Nanobody design against ribonuclease VapC

The target is ribonuclease VapC from an unclassified Candidatus Micrarchaeota organism, and the binder is a nanobody. All structures and binding effects described here come from computation, not experiment.

Target sequence: MDYVDANIIIYAFLDEGAKSEACKRLLTDADLVTSSLSLDEVAYKLFKKVSPAFASTALKILLSSPRLAIVPFQHEHFSVFTELVESGIYPRDAVHAATALKSNCKFIYSEDGDFDRLSIPRKTPW

Starting nanobody: QVQLVETGGGLVQPGGSLRLSCTASGFTGILLYETWYRQAPGKQRELVAVIVTFEDITNYTDSVRGRFTISRDNTKNMVYLQMNSLKPEDTAVYYCNVNNSKSWGQGTQVTVSS

Residues are numbered sequentially along each chain, with no antibody scheme. The starting design sits on a mostly helical surface. In CDR1, Ile30 lies against target Lys24 and Arg25, while Leu32 and Tyr33 meet target Phe13. CDR2 covers target Thr57 and Ile61, and framework Leu47 rests on target Phe54. In CDR3, Asn99 touches target Lys24, and the backbone of Lys102 hydrogen-bonds to target Glu16. Each trial swaps binder residues in the incumbent, the best design so far.

Trial 1. Ile30→Val + Ile57→Val + Asn100→Ala. Ile30 packs on target Lys24 and Arg25, and its backbone hydrogen-bonds to Glu21. Binder Ile57 only grazes target Thr57, as Asn100 does target Phe13, Leu14 and Val50. The result is a predicted loss, with no reliable placement of the binder. All three side chains shrink, so reduced packing is a plausible cause.

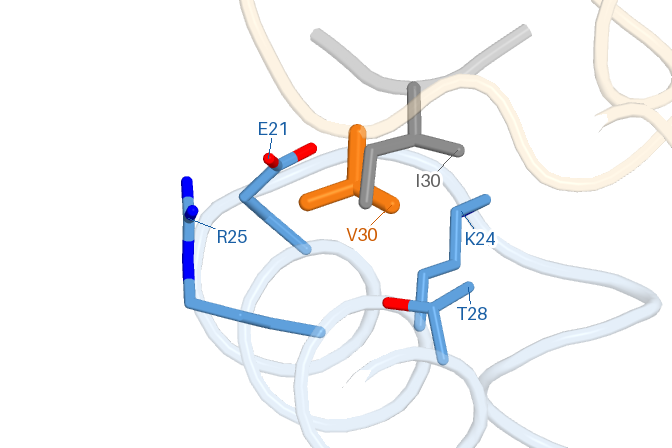
Ile30→Val beside target Glu21, Lys24 and Arg25, with the old side chain gray, the new one orange and target residues blue. Each close-up shows one of several predicted models, with close polar atoms joined by dashes; a bond that most other predictions lack is treated as absent in the text.

Trial 2. Val52→Thr. This CDR2 valine rests on target Ile61. The modelled interaction gets weaker, and the pose becomes uncertain. Threonine keeps valine's shape but trades a methyl for a hydroxyl, which may suit the nonpolar contact less well in this design.

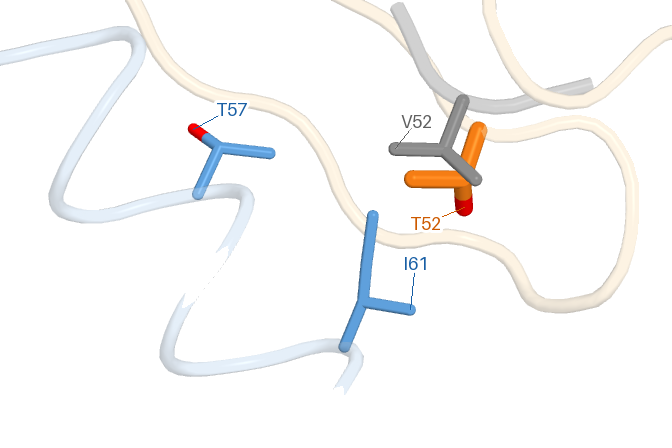
Val52→Thr near target Thr57 and Ile61.

Trial 3. Leu32→Met + Tyr33→His + Val52→Ile. Leu32 lies against target Phe13 and Lys24, and Val52 against Ile61. Tyr33 packs on target Phe13 and Phe54 and hydrogen-bonds to the Phe13 backbone. This variant is expected to be a much weaker binder and has no dependable pose. The shorter histidine may miss tyrosine's hydrogen bond, though any of the swaps could contribute.

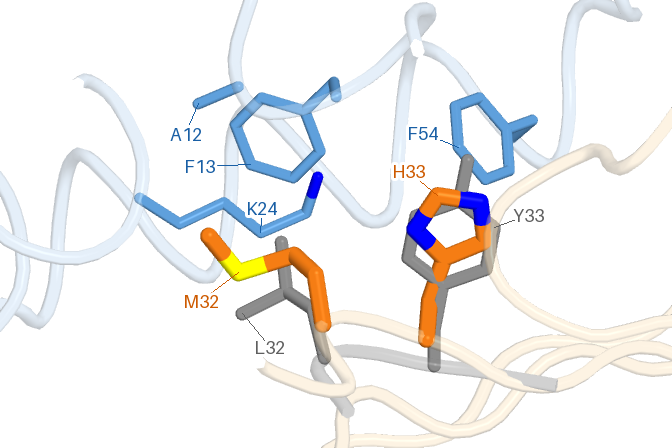
Leu32→Met + Tyr33→His with target Ala12, Phe13, Lys24 and Phe54.

Trial 4. Phe27→Asn + Tyr33→Trp + Asn99→Phe. Binder Phe27 has no lasting target contact, Tyr33 meets target Phe13 and Phe54, and Asn99 touches target Lys24. A large predicted loss follows, and the binder cannot be placed with confidence. Tryptophan is bulkier than tyrosine and lacks its hydroxyl, while removing Phe27 could loosen CDR1 itself. The trial cannot separate these effects.

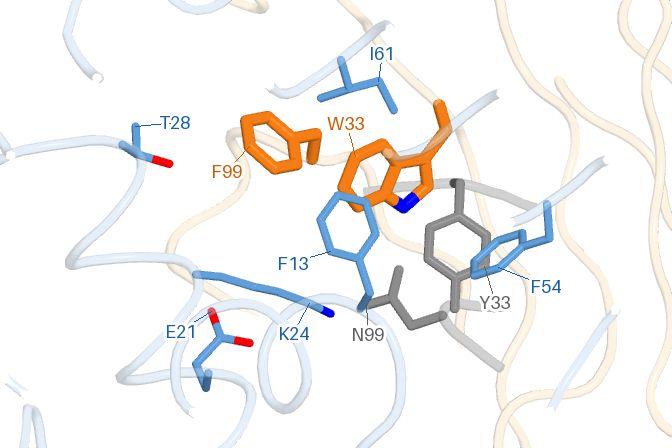
Tyr33→Trp + Asn99→Phe among target Phe13, Glu21, Lys24, Phe54 and Ile61.

Trial 5. Leu32→Val + Glu55→Tyr + Asn59→His. Leu32 contacts target Phe13 and Lys24, and Glu55 just brushes target Ser64. Asn59 hydrogen-bonds to target Thr57 and the Ala53 backbone. The combination is predicted to be very harmful, leaving the pose in doubt. Valine may fall short of leucine's contacts, and a histidine ring may fit poorly where the small amide sat.

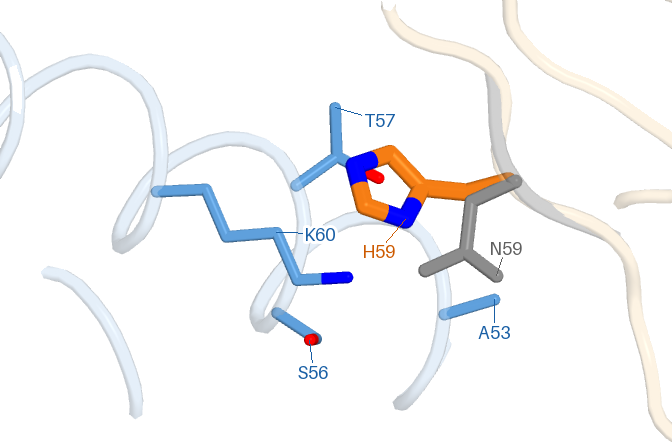
Asn59→His overlaid on the incumbent's pose, near target Ala53, Thr57 and Lys60.

Trial 6. Asn59→Arg. Only the CDR2 asparagine that bonds to target Ala53 and Thr57 changes. The modelled interaction gets much weaker, with no trustworthy pose. Arginine is probably too long to reproduce those bonds, and it could bring positive charge close to target Lys60.

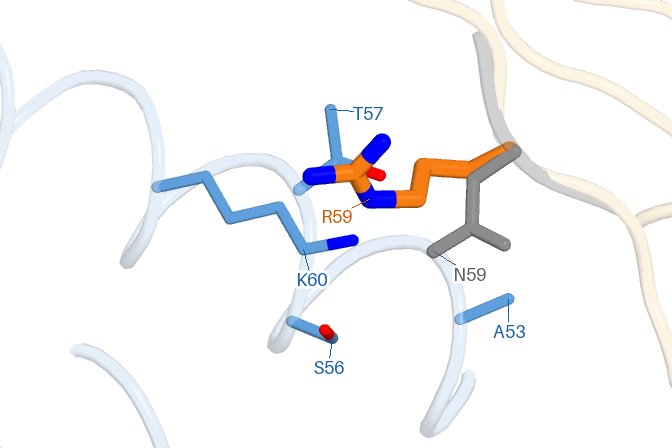
Asn59→Arg laid onto the incumbent's pose, with target Ala53, Thr57 and Lys60.

Trial 7. Leu32→Thr. The leucine sits against target Phe13 and Lys24. The swap is predicted to be harmful, and no clear pose emerges. An aromatic ring and the hydrocarbon stem of a lysine offer a greasy surface, which a short, polar side chain probably covers poorly.

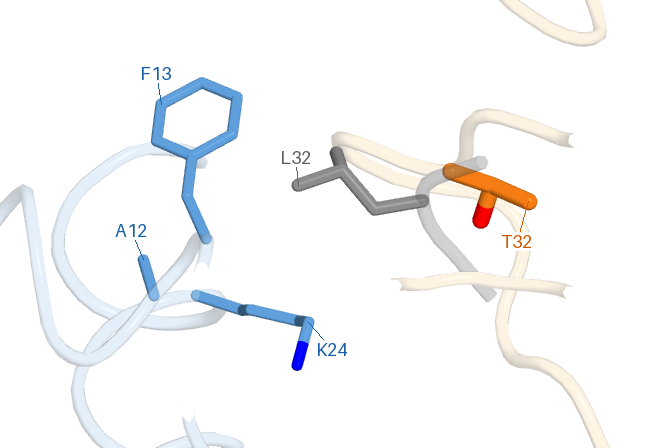
Leu32→Thr beside target Ala12, Phe13 and Lys24.

Trial 8. Asn59→Gln. The amide that bonds to target Ala53 and Thr57 moves one carbon farther from the binder's backbone. This brings a predicted loss and an unsettled pose. Since the chemical group is the same, the result suggests that reach and geometry matter here.

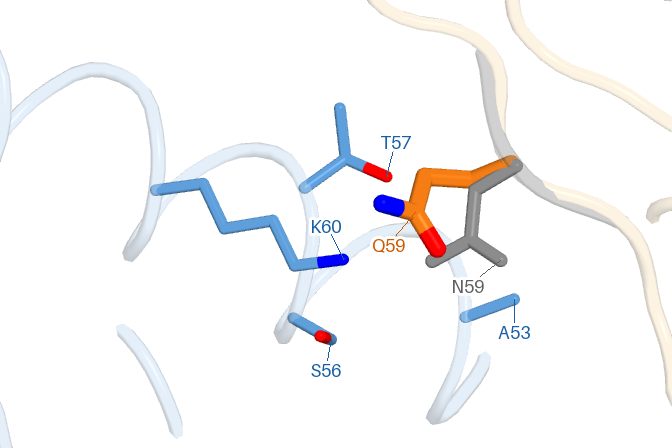
Asn59→Gln superimposed on the incumbent's pose, near target Ala53, Ser56 and Thr57.

Trial 9. Leu32→Phe + Val52→Thr + Ile57→Phe. Leu32 meets target Phe13 and Lys24, Val52 meets Ile61, and binder Ile57 hardly reaches target Thr57. The variant is expected to be a stronger binder and becomes the incumbent. Phe32 keeps leucine's partners and adds target Ala12 and Leu27. Thr52 stays on target Ile61, while Phe57 spreads over Lys60, Ile61 and Ser64.

Elsewhere, binder Glu55 gains contact with target Pro66, and framework Arg65 comes near the like-charged target Lys60. Leu47 leaves target Phe54, and Asn59 loses its bond to Ala53. Because Val52→Thr alone is a predicted loss, the broader packing of the rings is the likely benefit, though neither is tested separately.

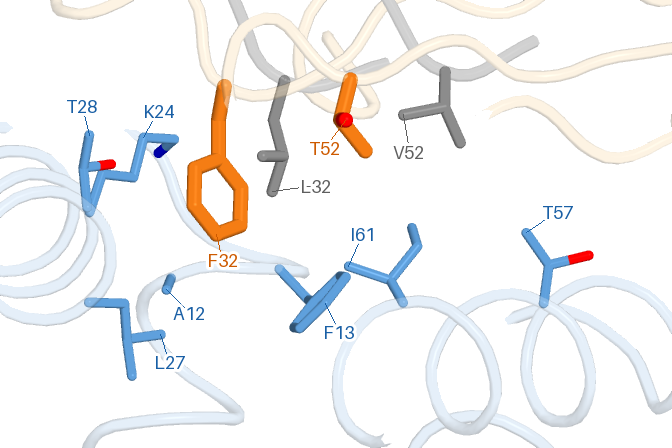
Leu32→Phe + Val52→Thr with target Ala12, Phe13, Lys24, Leu27 and Ile61.

Trial 10. Val50→Ala + Asn100→Met. Binder Val50 packs on target Thr57, and Asn100 lies at the fringe of target Phe13, Leu14 and Val50. The pair gives a predicted gain, and both swaps are carried forward. Ala50 only skims target Thr57, but Met100 now packs on target Val50. A flexible, nonpolar side chain reaching this hydrophobic spot may account for the gain, although alanine's share is unknown.

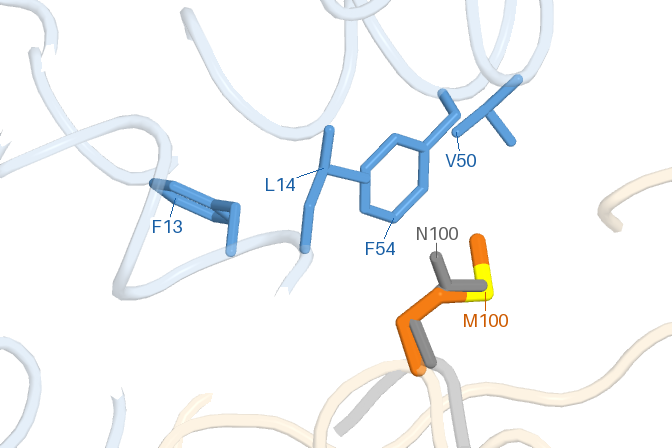
Asn100→Met near target Phe13, Leu14, Val50 and Phe54.

Trial 11. Ile30→Phe + Phe32→Gln + Asn59→Glu. Ile30 lies along target Glu21, Lys24 and Arg25, with its backbone bonded to Glu21. Phe32 covers target Phe13, Lys24 and Leu27, and Asn59 now hydrogen-bonds to target Thr57 and Lys60. The prediction is a large loss, without a credible pose. Glutamine gives up the ring's nonpolar surface, and glutamate, though opposite in charge to Lys60, has glutamine's extra length. Either may contribute, as may the bulk of Phe30.

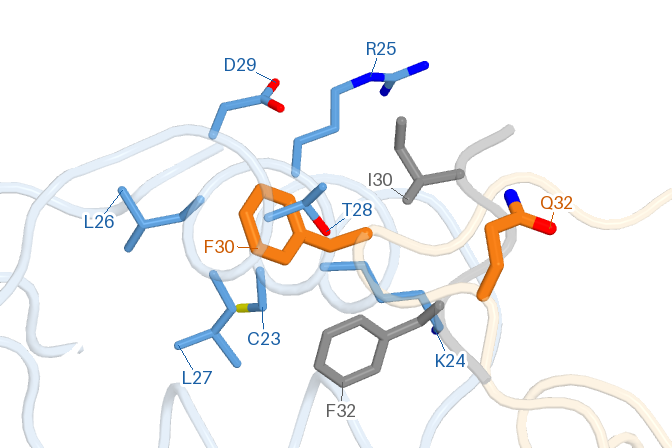
Ile30→Phe + Phe32→Gln set onto the incumbent's pose, beside target Lys24, Arg25, Leu27 and Thr28.

Trial 12. Tyr33→Met + Phe54→Ser + Asn59→Gln. Tyr33 holds target Phe13 and Phe54, and Asn59 bonds to target Thr57 and Lys60. The binder's own Phe54, initially on target Ile61, now rests on Thr28. The modelled interaction becomes far weaker, and its geometry is unresolved. Two aromatic rings disappear and an already unfavorable swap returns, so there are several likely causes.

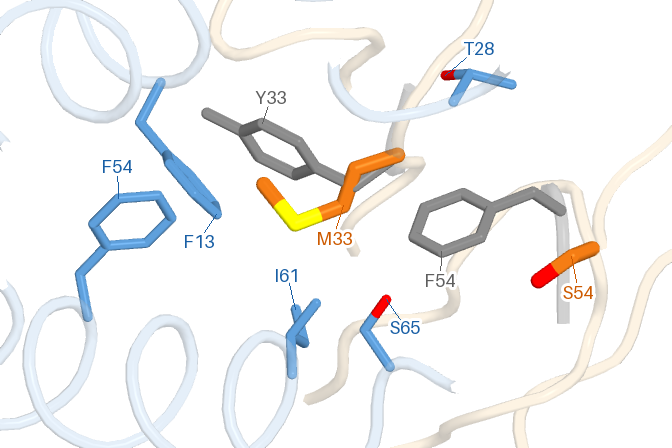
Tyr33→Met + Phe54→Ser with target Phe13, Thr28, Phe54 and Ile61.

Trial 13. Gly29→Pro + Tyr33→Lys. Gly29 makes only glancing contact with target Glu21, whereas Tyr33 packs on target Phe13 and Phe54 and bonds to the Phe13 backbone. These swaps are predicted to be very harmful, and no pose is convincing. Lysine would put a charge into an aromatic patch, and proline may force CDR1 into a different shape.

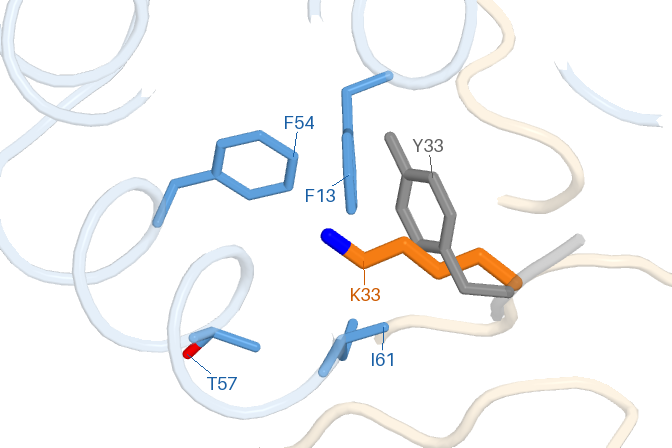
Tyr33→Lys overlaid on the incumbent's pose, near target Phe13, Phe54, Thr57 and Ile61.

Trial 14. Glu55→Trp. This CDR2 glutamate packs on target Pro66. The swap yields a large predicted gain and gives a new incumbent. Trp55 keeps the Pro66 contact, extends over target Ile61, Ser64 and Ser65, and hydrogen-bonds to Ser64. As the only change, it can take the credit. The broad indole probably suits this junction of helix and loop because it combines nonpolar surface with a hydrogen-bond donor.

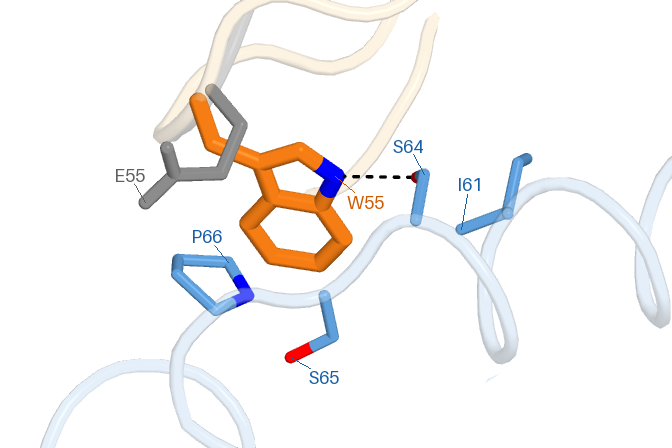
Glu55→Trp with target Ile61, Ser64, Ser65 and Pro66.

Trial 15. Gly29→Ile + Asn99→Thr. Gly29 grazes target Glu21, and Asn99 lies against target Lys24. This design is expected to be a weaker binder. The new residues keep those same contacts. The Ile30 backbone gains a hydrogen bond to target Lys24 and Trp55 gains one to the Ser64 backbone, while Phe32 loses a contact it has acquired with target Thr28. These small shifts do not clearly explain the result.

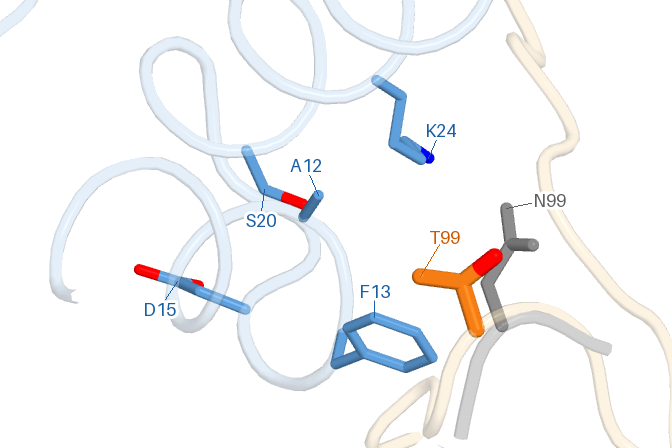
Asn99→Thr near target Phe13, Asp15, Ser20 and Lys24.

Trial 16. Phe32→Ser + Thr52→Val + Phe57→Trp. Phe32 covers target Phe13, Lys24, Leu27 and Thr28. Thr52 touches target Ile61, and Phe57 spans Lys60, Ile61 and Ser64. The outcome is a large predicted loss, with the binder's position uncertain. Serine cannot cover the surface that the ring did, a likely cause, although Trp57 might also crowd nearby Trp55.

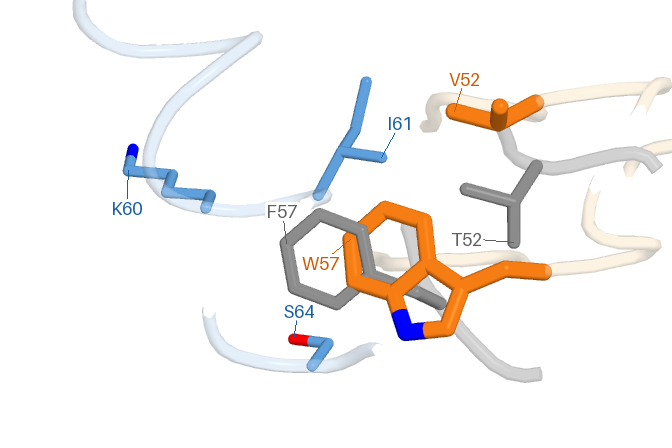
Phe57→Trp + Thr52→Val beside target Lys60, Ile61 and Ser64.

The best design overall comes from trial 14 and carries Leu32→Phe + Val50→Ala + Val52→Thr + Glu55→Trp + Ile57→Phe + Asn100→Met. It is expected to be a much stronger binder than the start, and its interface is modelled with confidence.

Final nanobody: QVQLVETGGGLVQPGGSLRLSCTASGFTGILFYETWYRQAPGKQRELVAAITTFWDFTNYTDSVRGRFTISRDNTKNMVYLQMNSLKPEDTAVYYCNVNMSKSWGQGTQVTVSS

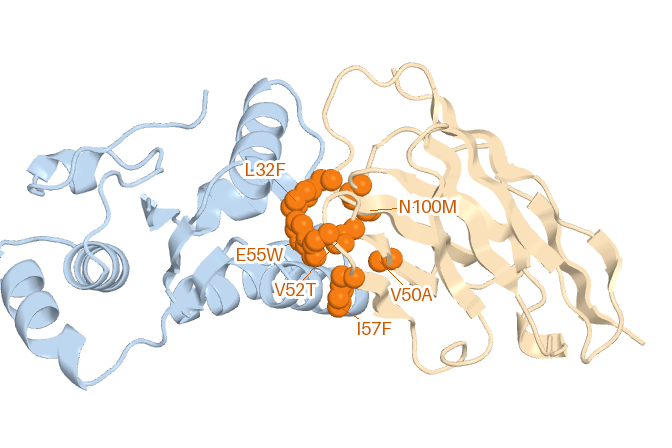
The final complex, with the target pale blue, the binder pale orange and side chains that differ from the start as orange spheres.

The predictions favor broad aromatic packing on two regions of this target. Around target Phe13, Lys24 and Leu27, they favor phenylalanine at binder position 32, supported by Ile30 and by Tyr33, which bonds to the Phe13 backbone and reaches target Phe54 and Ile61. Along target Lys60 to Pro66, they favor tryptophan at binder position 55, the clearest single improvement, together with Phe57 and a compact residue at 52. Nonpolar Met100, lying on target Val50 and Phe54, is favored in combination with Ala50. Position 59 appears to need asparagine's short amide for its bond to target Thr57.

The predictions argue against small or polar residues at binder position 32 and longer side chains at 59. They also discourage replacing Tyr33, though it is only ever changed alongside other residues. Added bulk appears most useful where it reaches uncovered target surface while leaving the central packing intact.